Target: AraC effector-binding domain-containing protein (bacterial; possibly one domain of a longer protein): MVQVALETVTPQVLAAVTDRVQIKDIPTAWEPALYQVKAFLAERTDLGGEGRQVFVYHHPTQRDQPMEIDFGIEVPKPFEPAGAVKCVSTPEGRVASATHIGSLKTLPQTHMAIHQWCAANGHGIGGFSWETYEWGDGPDPIKTEVRYLLR

Starting nanobody, with residues numbered sequentially along the chain rather than by an antibody scheme: QVQLQESGGGLVQAGDSLRLSCTTSGSLRAFSKVGWFRQAPGEEREFGASITSRGKTKYADSVKGRFTISRDNAKNTVYLQMNSLKAEDTAVYYCAAALFASSTSDDSFYYWGQGTQVTVSS

The predicted pose of the binder on its target:
């Protein structure tokens, strides 16, 4: 049961690799990007290494354009970019959010629920969405927080 | 692209020991979890052992007490020390790695080596 909430969020700093991809290619595009971020963080113990995986989607202005995605990991503070790894932030402001429990195969249903909720409640979407992943350990389900920036 | 390469397999007698190595072409520290799986002829691939980047180990019941997994970050290498080998340990042994320490299925491991044969004769 997906419940959509209105909340106000502050930015979270990420170490990220940004790529422009067609939606169909996202399942293969994330791996080389996140490997680069993980390799960078492995050498930067001052930035932790236990941050959550965060994908930030920059919505295109035309539907046939590729999606710009920041494939990122949370870090506690800003840092100087290195190679392909950039210091970026999640958006701030009002969001529509929902927590997805379980299989990522059904994640699109959570996105749809947020879109439907926004339409029903008169909210416009502000061009960004992002997913924060909490990987389960052992039998624990994966939890994915999905957020859409509102206008 | 990151590659995993196993070495150290071979033919041994029951009761012998063998040490397998898995060397990464990239930084081993980038992986939250590295493990060994094995596949006997006609069987499904099964979990053997894993070690996290923080050093937490996990073993299948069939190998616990006989196998030890360890890692050397400076050499980008994970080892599987296999003692008191039995005929039922005969299998192809695969090294696998994951960027995140997620759930236990083999689909959480995105990087796989080619495998190394271990044959234990009676």

Every structure and outcome here is computed, not measured: each edit is judged on a modelled complex and on how favorable its interface looks.

## Candidate 1: Thr104Leu

The starting design is the first incumbent, and this edit in CDR3 replaces a small polar side chain with a larger apolar one. It is predicted to be damaging, so the incumbent stays. Thr104 only grazes the target's Gly138. Leu104 instead rests against Ile142, in a target loop, while the binder's Ser103 gains a hydrogen bond to the backbone of Gly138. These contacts look like gains, so they do not explain the result.

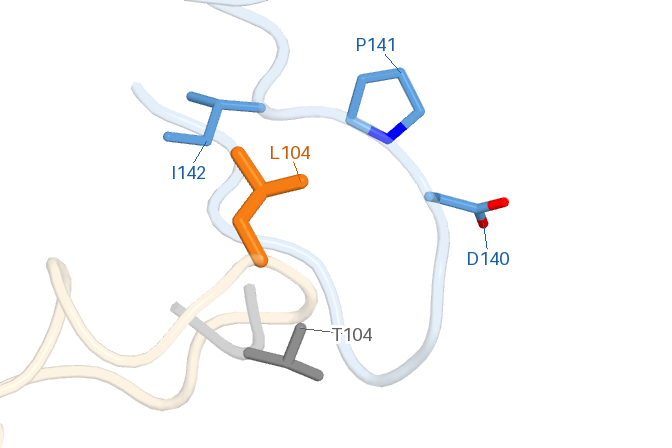
Thr104Leu, with the old side chain in gray, the new one in orange and target residues Asp140, Pro141 and Ile142 in blue; the old binder is laid onto the new pose. Only one of the repeated predictions is pictured each time, with dashes for its possible hydrogen bonds; only those that persist from model to model count as bonds in the text.

## Candidate 2: Thr104Val with Tyr111Leu

Both edits lie in CDR3, and together they are predicted to be neutral; the incumbent is kept. Val104 touches Gly138 and Asp140 only lightly. Tyr111 had packed against and hydrogen-bonded to Glu31, on a target helix, whereas Leu111 holds no steady contact. Leu99 now reaches Glu31, and Ser103 bonds to the backbone of Gly138. These gains may offset the loss of the tyrosine, but the pair cannot be separated.

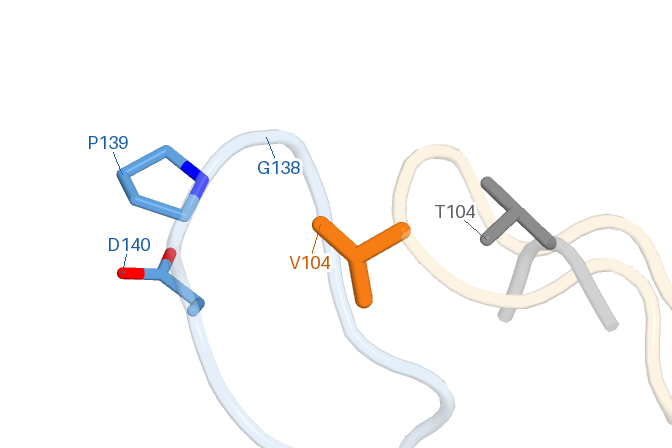
Thr104Val beside target residues Gly138, Pro139 and Asp140, with the old binder laid onto the new pose.

## Candidate 3: Leu99Tyr with Tyr111Arg

With these two CDR3 edits, predicted affinity falls, and the incumbent remains in place. Leu99 packs on Leu34 and Tyr35 of the target, and its backbone hydrogen-bonds to Lys38. Tyr99 keeps that bond and Tyr35 but loses Leu34. Arg111 merely brushes Glu31, despite their opposite charges. The pose also shifts: Arg54 exchanges its salt bridge with Glu50 for simple packing, and Lys56 gains a salt bridge with Asp137. A likely cost is the poorer apolar contact at Leu34, though neither edit can be blamed alone.

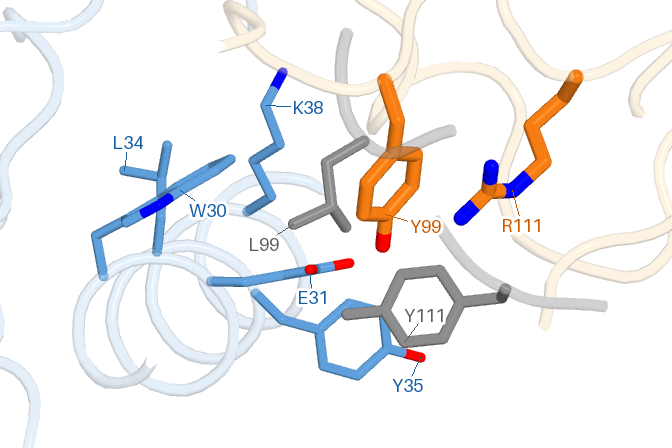
Leu99Tyr and Tyr111Arg near target residues Trp30, Glu31, Leu34, Tyr35 and Lys38.

## Candidate 4: Tyr110Arg

This CDR3 edit is computed to be unfavorable and is not carried forward. Tyr110 lies against the target's Trp30. Arg110 leaves that aromatic surface and turns to neighboring Glu31, forming a salt bridge and packing there. The inference is that the new charge pairing does not repay the lost contact with Trp30.

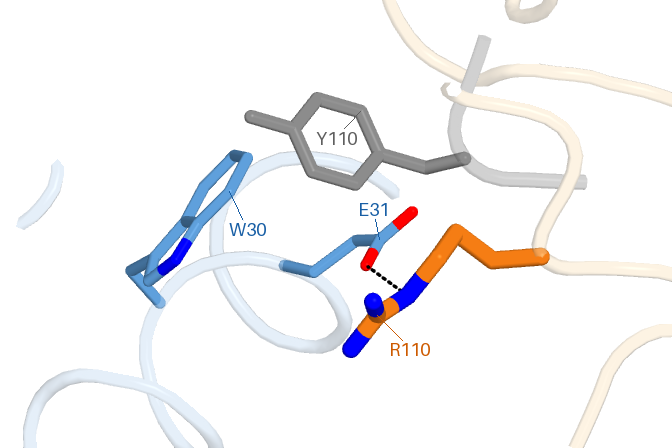
Tyr110Arg beside target residues Trp30 and Glu31.

## Candidate 5: Ala30Met

Here a small CDR1 residue gives way to a long, flexible one. The edit is predicted to be strongly deleterious, and the incumbent stands. Ala30 nestles against Tyr35, Lys38 and Ala39 on a target helix. With Met30 the model settles on no reliable placement, so its contacts cannot be read. Probably there is little room here for a bigger side chain.

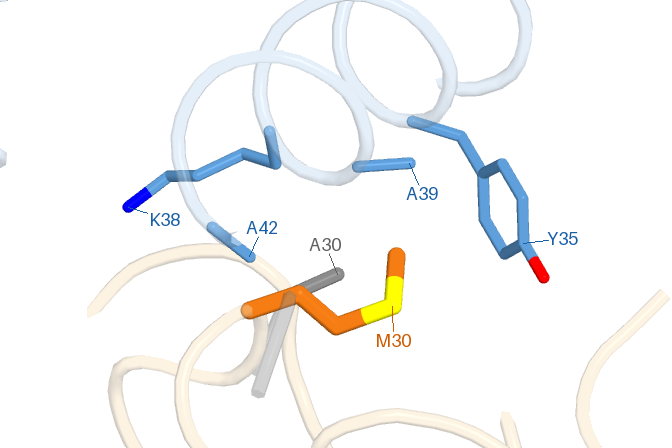
Ala30Met near target residues Tyr35, Lys38, Ala39 and Ala42.

## Candidate 6: Phe100Tyr with Tyr111Ile

This CDR3 pair is predicted to bind more weakly, leaving the incumbent unchanged. Phe100 touches Leu34, Lys38, Gln53, Ile73 and Trp135 of the target. Tyr100 gains a hydrogen bond to Gln53 but gives up Lys38 and Ile73. Ile111 has no steady contact where Tyr111 had engaged Glu31, while Tyr110 newly packs on Pro32. The loss of tyrosine's polar and aromatic character at position 111 may contribute, but the shares of the two edits are unknown.

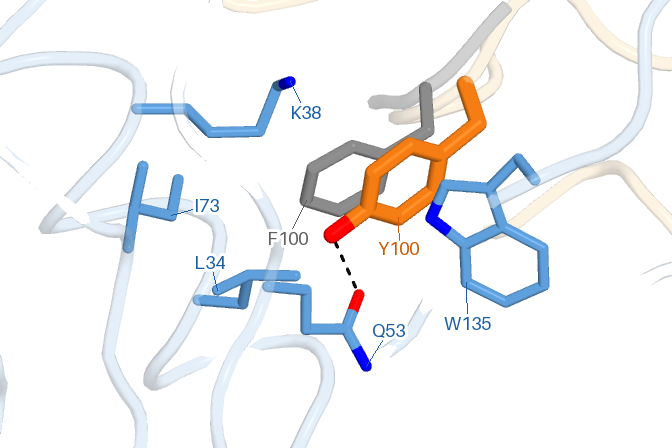
Phe100Tyr near target residues Leu34, Lys38, Gln53, Ile73 and Trp135.

## Candidate 7: Leu99Ile

Though this CDR3 edit only rearranges a side chain of the same size and polarity, it is predicted to be severely damaging. The incumbent is retained. Leu99 packs on Leu34 and Tyr35, with its backbone bonded to Lys38; Ile99 yields no trustworthy pose. The inference is that side-chain shape matters here, not just apolar character.

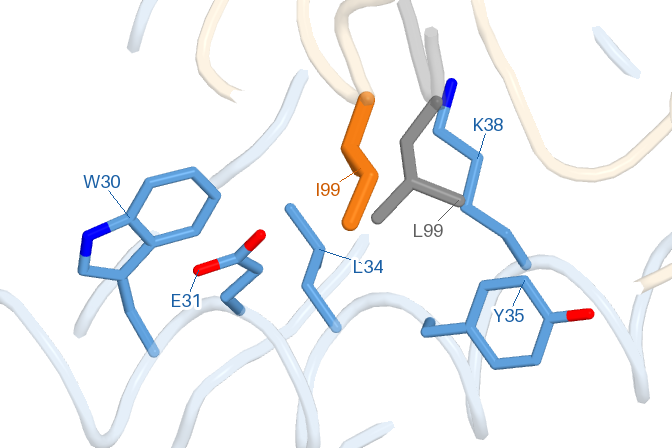
Leu99Ile near target residues Trp30, Glu31, Leu34, Tyr35 and Lys38.

## Candidate 8: Ser27Ile

Replacing this polar CDR1 residue with an apolar one is predicted to be advantageous, and the edited design becomes the incumbent. The backbone of residue 27 keeps its hydrogen bond to Tyr35, and the Ile27 side chain adds packing on Ala39. Elsewhere, Phe100 loses its contact with Lys38. A plausible reason is that the larger apolar side chain suits the apolar surface of Ala39.

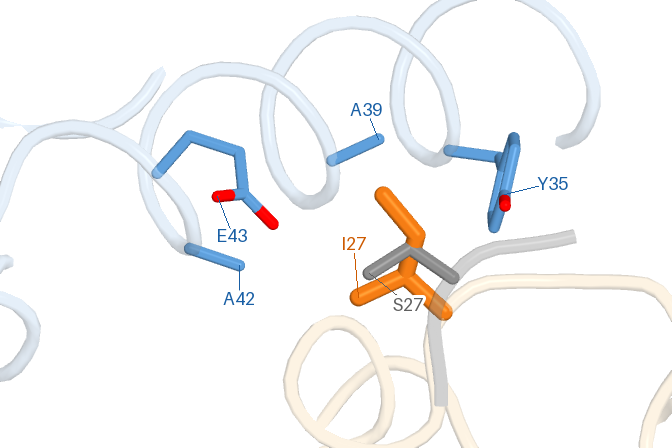
Ser27Ile near target residues Tyr35, Ala39, Ala42 and Glu43.

## Candidate 9: Leu99Lys with Phe100Arg

Two positive charges enter CDR3 together, and predicted affinity falls sharply. The Ile27 design remains the incumbent. In it, Leu99 packs on Leu34, Tyr35 and Lys38 and keeps its backbone bond to Lys38, while Phe100 packs on Gln53 and Trp135. Neither replacement has a dependable modelled position. Placing positive charge near Lys38 and among apolar neighbors is a likely problem, but the two edits are not tested apart.

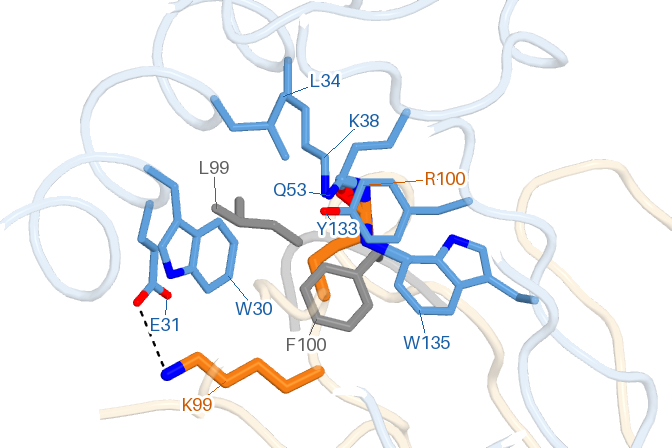
Leu99Lys and Phe100Arg near target residues Trp30, Glu31, Leu34, Lys38, Gln53, Tyr133 and Trp135.

## Candidate 10: Ala30Ile

This CDR1 edit is computed to be highly unfavorable, so the incumbent holds. Ile30 still packs on Tyr35 and Lys38, and its backbone gains a hydrogen bond to Lys38. It loses Ala39, however, and nearby Ser32 loses its own hydrogen bond to Lys38. As with methionine, the added bulk appears to fit poorly.

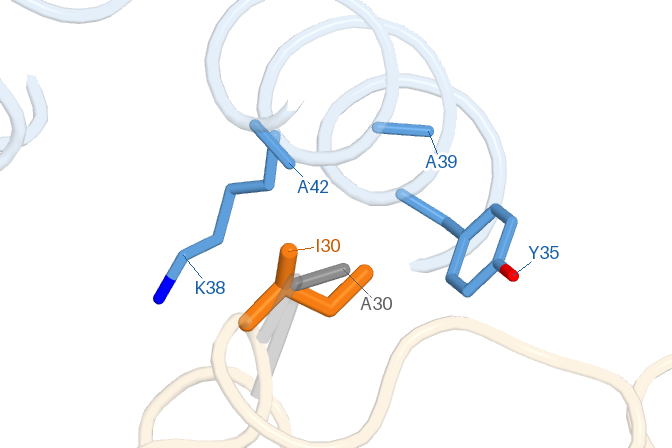
Ala30Ile near target residues Tyr35, Lys38, Ala39 and Ala42.

## Candidate 11: Phe100Asn

A large aromatic residue in CDR3 becomes a small polar one, and the candidate is predicted to bind more tightly. It replaces the incumbent, keeping Ile27. Phe100 packed on Gln53 and Trp135; Asn100 hydrogen-bonds to both and still packs on Trp135. Ser102 also begins to pack on Ile142. The likely advantage is that a polar amide suits Gln53 while remaining small enough to sit beside Trp135.

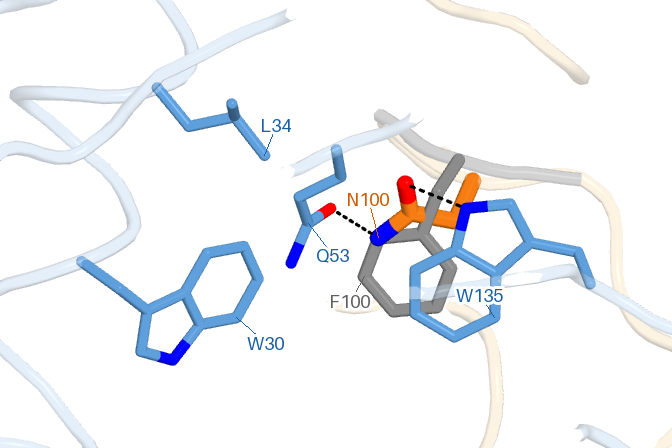
Phe100Asn near target residues Trp30, Leu34, Gln53 and Trp135.

## Candidate 12: Ala30Val

Even this modest increase in size in CDR1 is predicted to be deleterious, and the incumbent stays. Val30 keeps Tyr35 and Lys38 but loses Ala39, while Tyr110 in CDR3 no longer packs on Trp30. The result is consistent with tight space around residue 30.

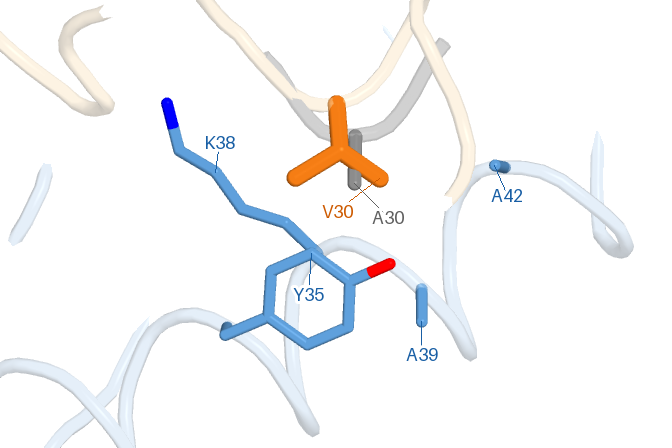
Ala30Val near target residues Tyr35, Lys38, Ala39 and Ala42.

## Candidate 13: Lys58Tyr

This CDR2 edit is predicted to be tolerated, with no clear change, and is not adopted. Lys58 hardly meets Gly138. Tyr58 packs on it, hydrogen-bonds to its backbone and forms another hydrogen bond to Asp137. Why these added contacts bring no predicted gain is not evident from the model.

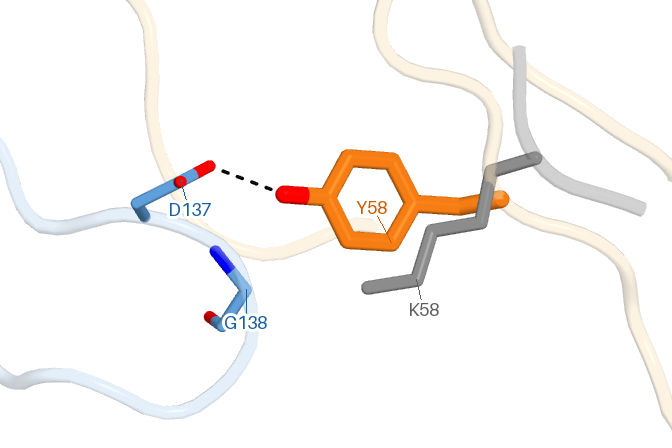
Lys58Tyr beside target residues Asp137 and Gly138.

## Candidate 14: Ile27Ser with Tyr110Gln

One edit restores the original serine in CDR1, and the other puts a polar, non-aromatic side chain in CDR3. Together they are predicted to be beneficial, and this design becomes the incumbent, with Asn100 retained. Gln110 keeps the tyrosine's packing on Trp30 and Glu31. Ser27 only skims Ala42 and Glu43, losing the backbone bond to Tyr35 and the packing on Ala39. Ala30 loses Tyr35 and Ala39, and Ser102 loses Ile142. The contacts do not explain the improvement, nor can it be assigned to either edit.

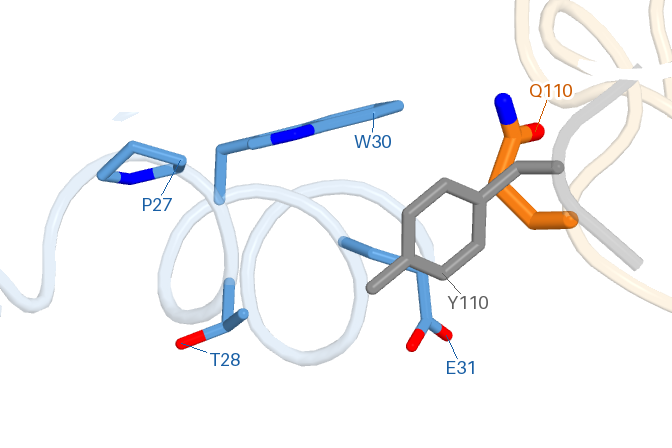
Tyr110Gln near target residues Pro27, Thr28, Trp30 and Glu31.

## Candidate 15: Tyr111Gln

Predicted affinity drops steeply with this CDR3 edit, and the incumbent is unchanged. Gln111 preserves the hydrogen bond to Glu31 but not the packing. Several contacts appear in CDR1: Ser27 bonds through its backbone to Tyr35, Arg29 forms a salt bridge with Glu43, and Ala30 packs on Tyr35. They evidently do not compensate, which suggests that the bulky aromatic ring matters alongside the polar bond.

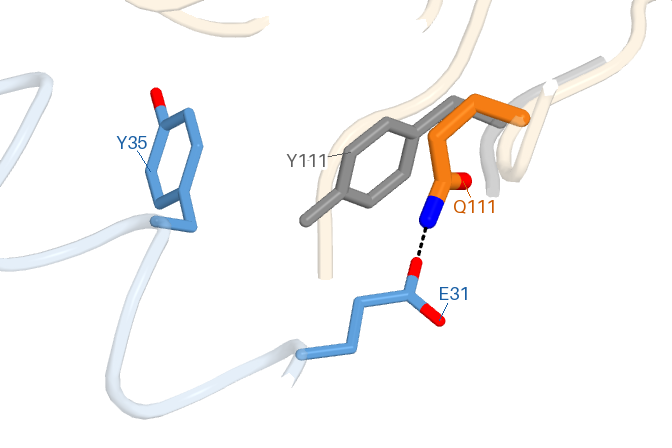
Tyr111Gln beside target residues Glu31 and Tyr35.

## Candidate 16: Ala30Val with Thr104Trp

This pairing of CDR1 and CDR3 edits is predicted to bind more weakly and is set aside. Ala30 packs only on Lys38 in the incumbent, whereas Val30 meets Tyr35, Lys38 and Ala39. Trp104 makes just slight contact with Gly138, where Thr104 had no steady partner. The contacts offer no explanation, and the two effects remain entangled.

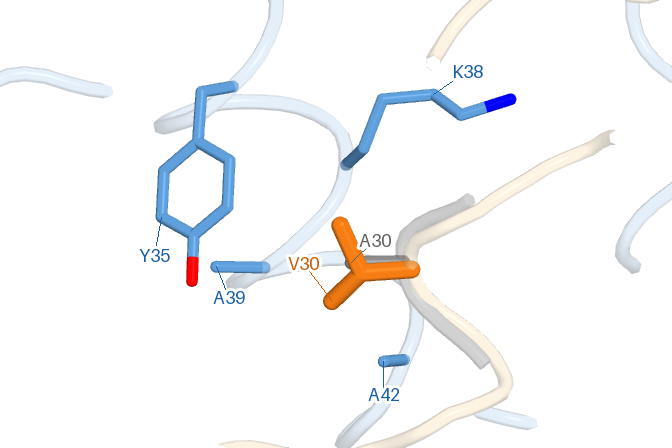
Ala30Val near target residues Tyr35, Lys38, Ala39 and Ala42.

## Candidate 17: Ala30Trp

Placing a large aromatic residue in CDR1 is computed to be extremely unfavorable, and the incumbent stands. Ala30 packs on Lys38; Trp30 has no position the model supports with confidence. Excess size is again the simplest inference.

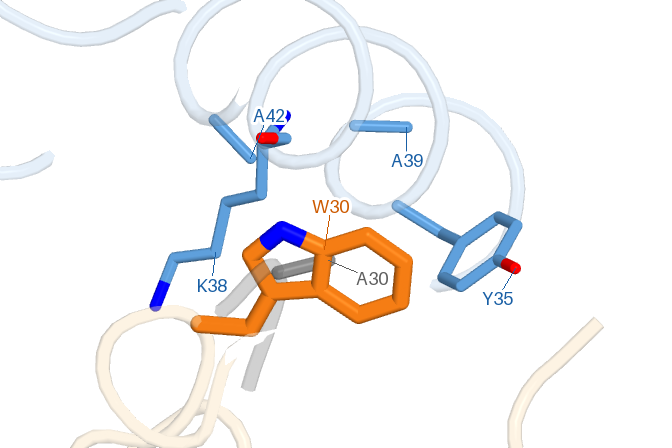
Ala30Trp near target residues Tyr35, Lys38, Ala39 and Ala42.

## The resulting design

The overall best is the design adopted at candidate 14. It differs from the start by Phe100Asn and Tyr110Gln, with Ser27 back in place, and is predicted to bind far more tightly than the start.

Final nanobody: QVQLQESGGGLVQAGDSLRLSCTTSGSLRAFSKVGWFRQAPGEEREFGASITSRGKTKYADSVKGRFTISRDNAKNTVYLQMNSLKAEDTAVYYCAAALNASSTSDDSFQYWGQGTQVTVSS

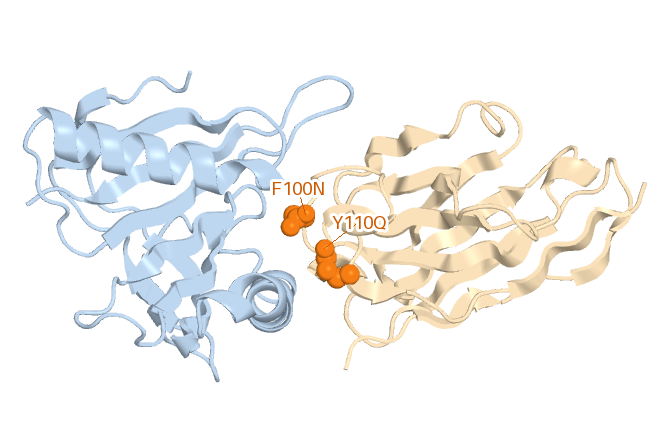
The whole final complex, with the target in pale blue, the binder in pale orange and the side chains that differ from the start, Asn100 and Gln110, as orange spheres.

## What this target wants from a binder

The predictions favor a compact CDR1 and a CDR3 that mixes apolar, polar and aromatic side chains. Position 30 should stay alanine: every larger residue tried there scores worse, including valine on its own. Position 99 favors leucine, which packs along Trp30, Glu31, Leu34 and Tyr35 in the final model; even isoleucine is strongly disfavored.

At position 100, a small polar asparagine suits Gln53 and Trp135 better than phenylalanine does. Tyrosine and arginine fare badly there, but only in paired edits. Position 111 favors tyrosine, which both packs on and hydrogen-bonds to Glu31. Glutamine alone is strongly disfavored, although leucine is tolerated alongside Thr104Val.

Glutamine at position 110 belongs to the best design, but its own contribution is unproven because Ser27 returned with it; arginine there is unfavorable. Position 27 remains unsettled for the same reason. Thr104 is best left alone, since leucine is damaging and no replacement shows a gain. Ser32, bonded to Lys38, and Lys56, paired with Asp137, also support the final model, though neither was varied.

Above all, the predictions advise against bulk at position 30 and against judging an edit by its new contacts alone: several candidates gain contacts without any predicted gain in affinity.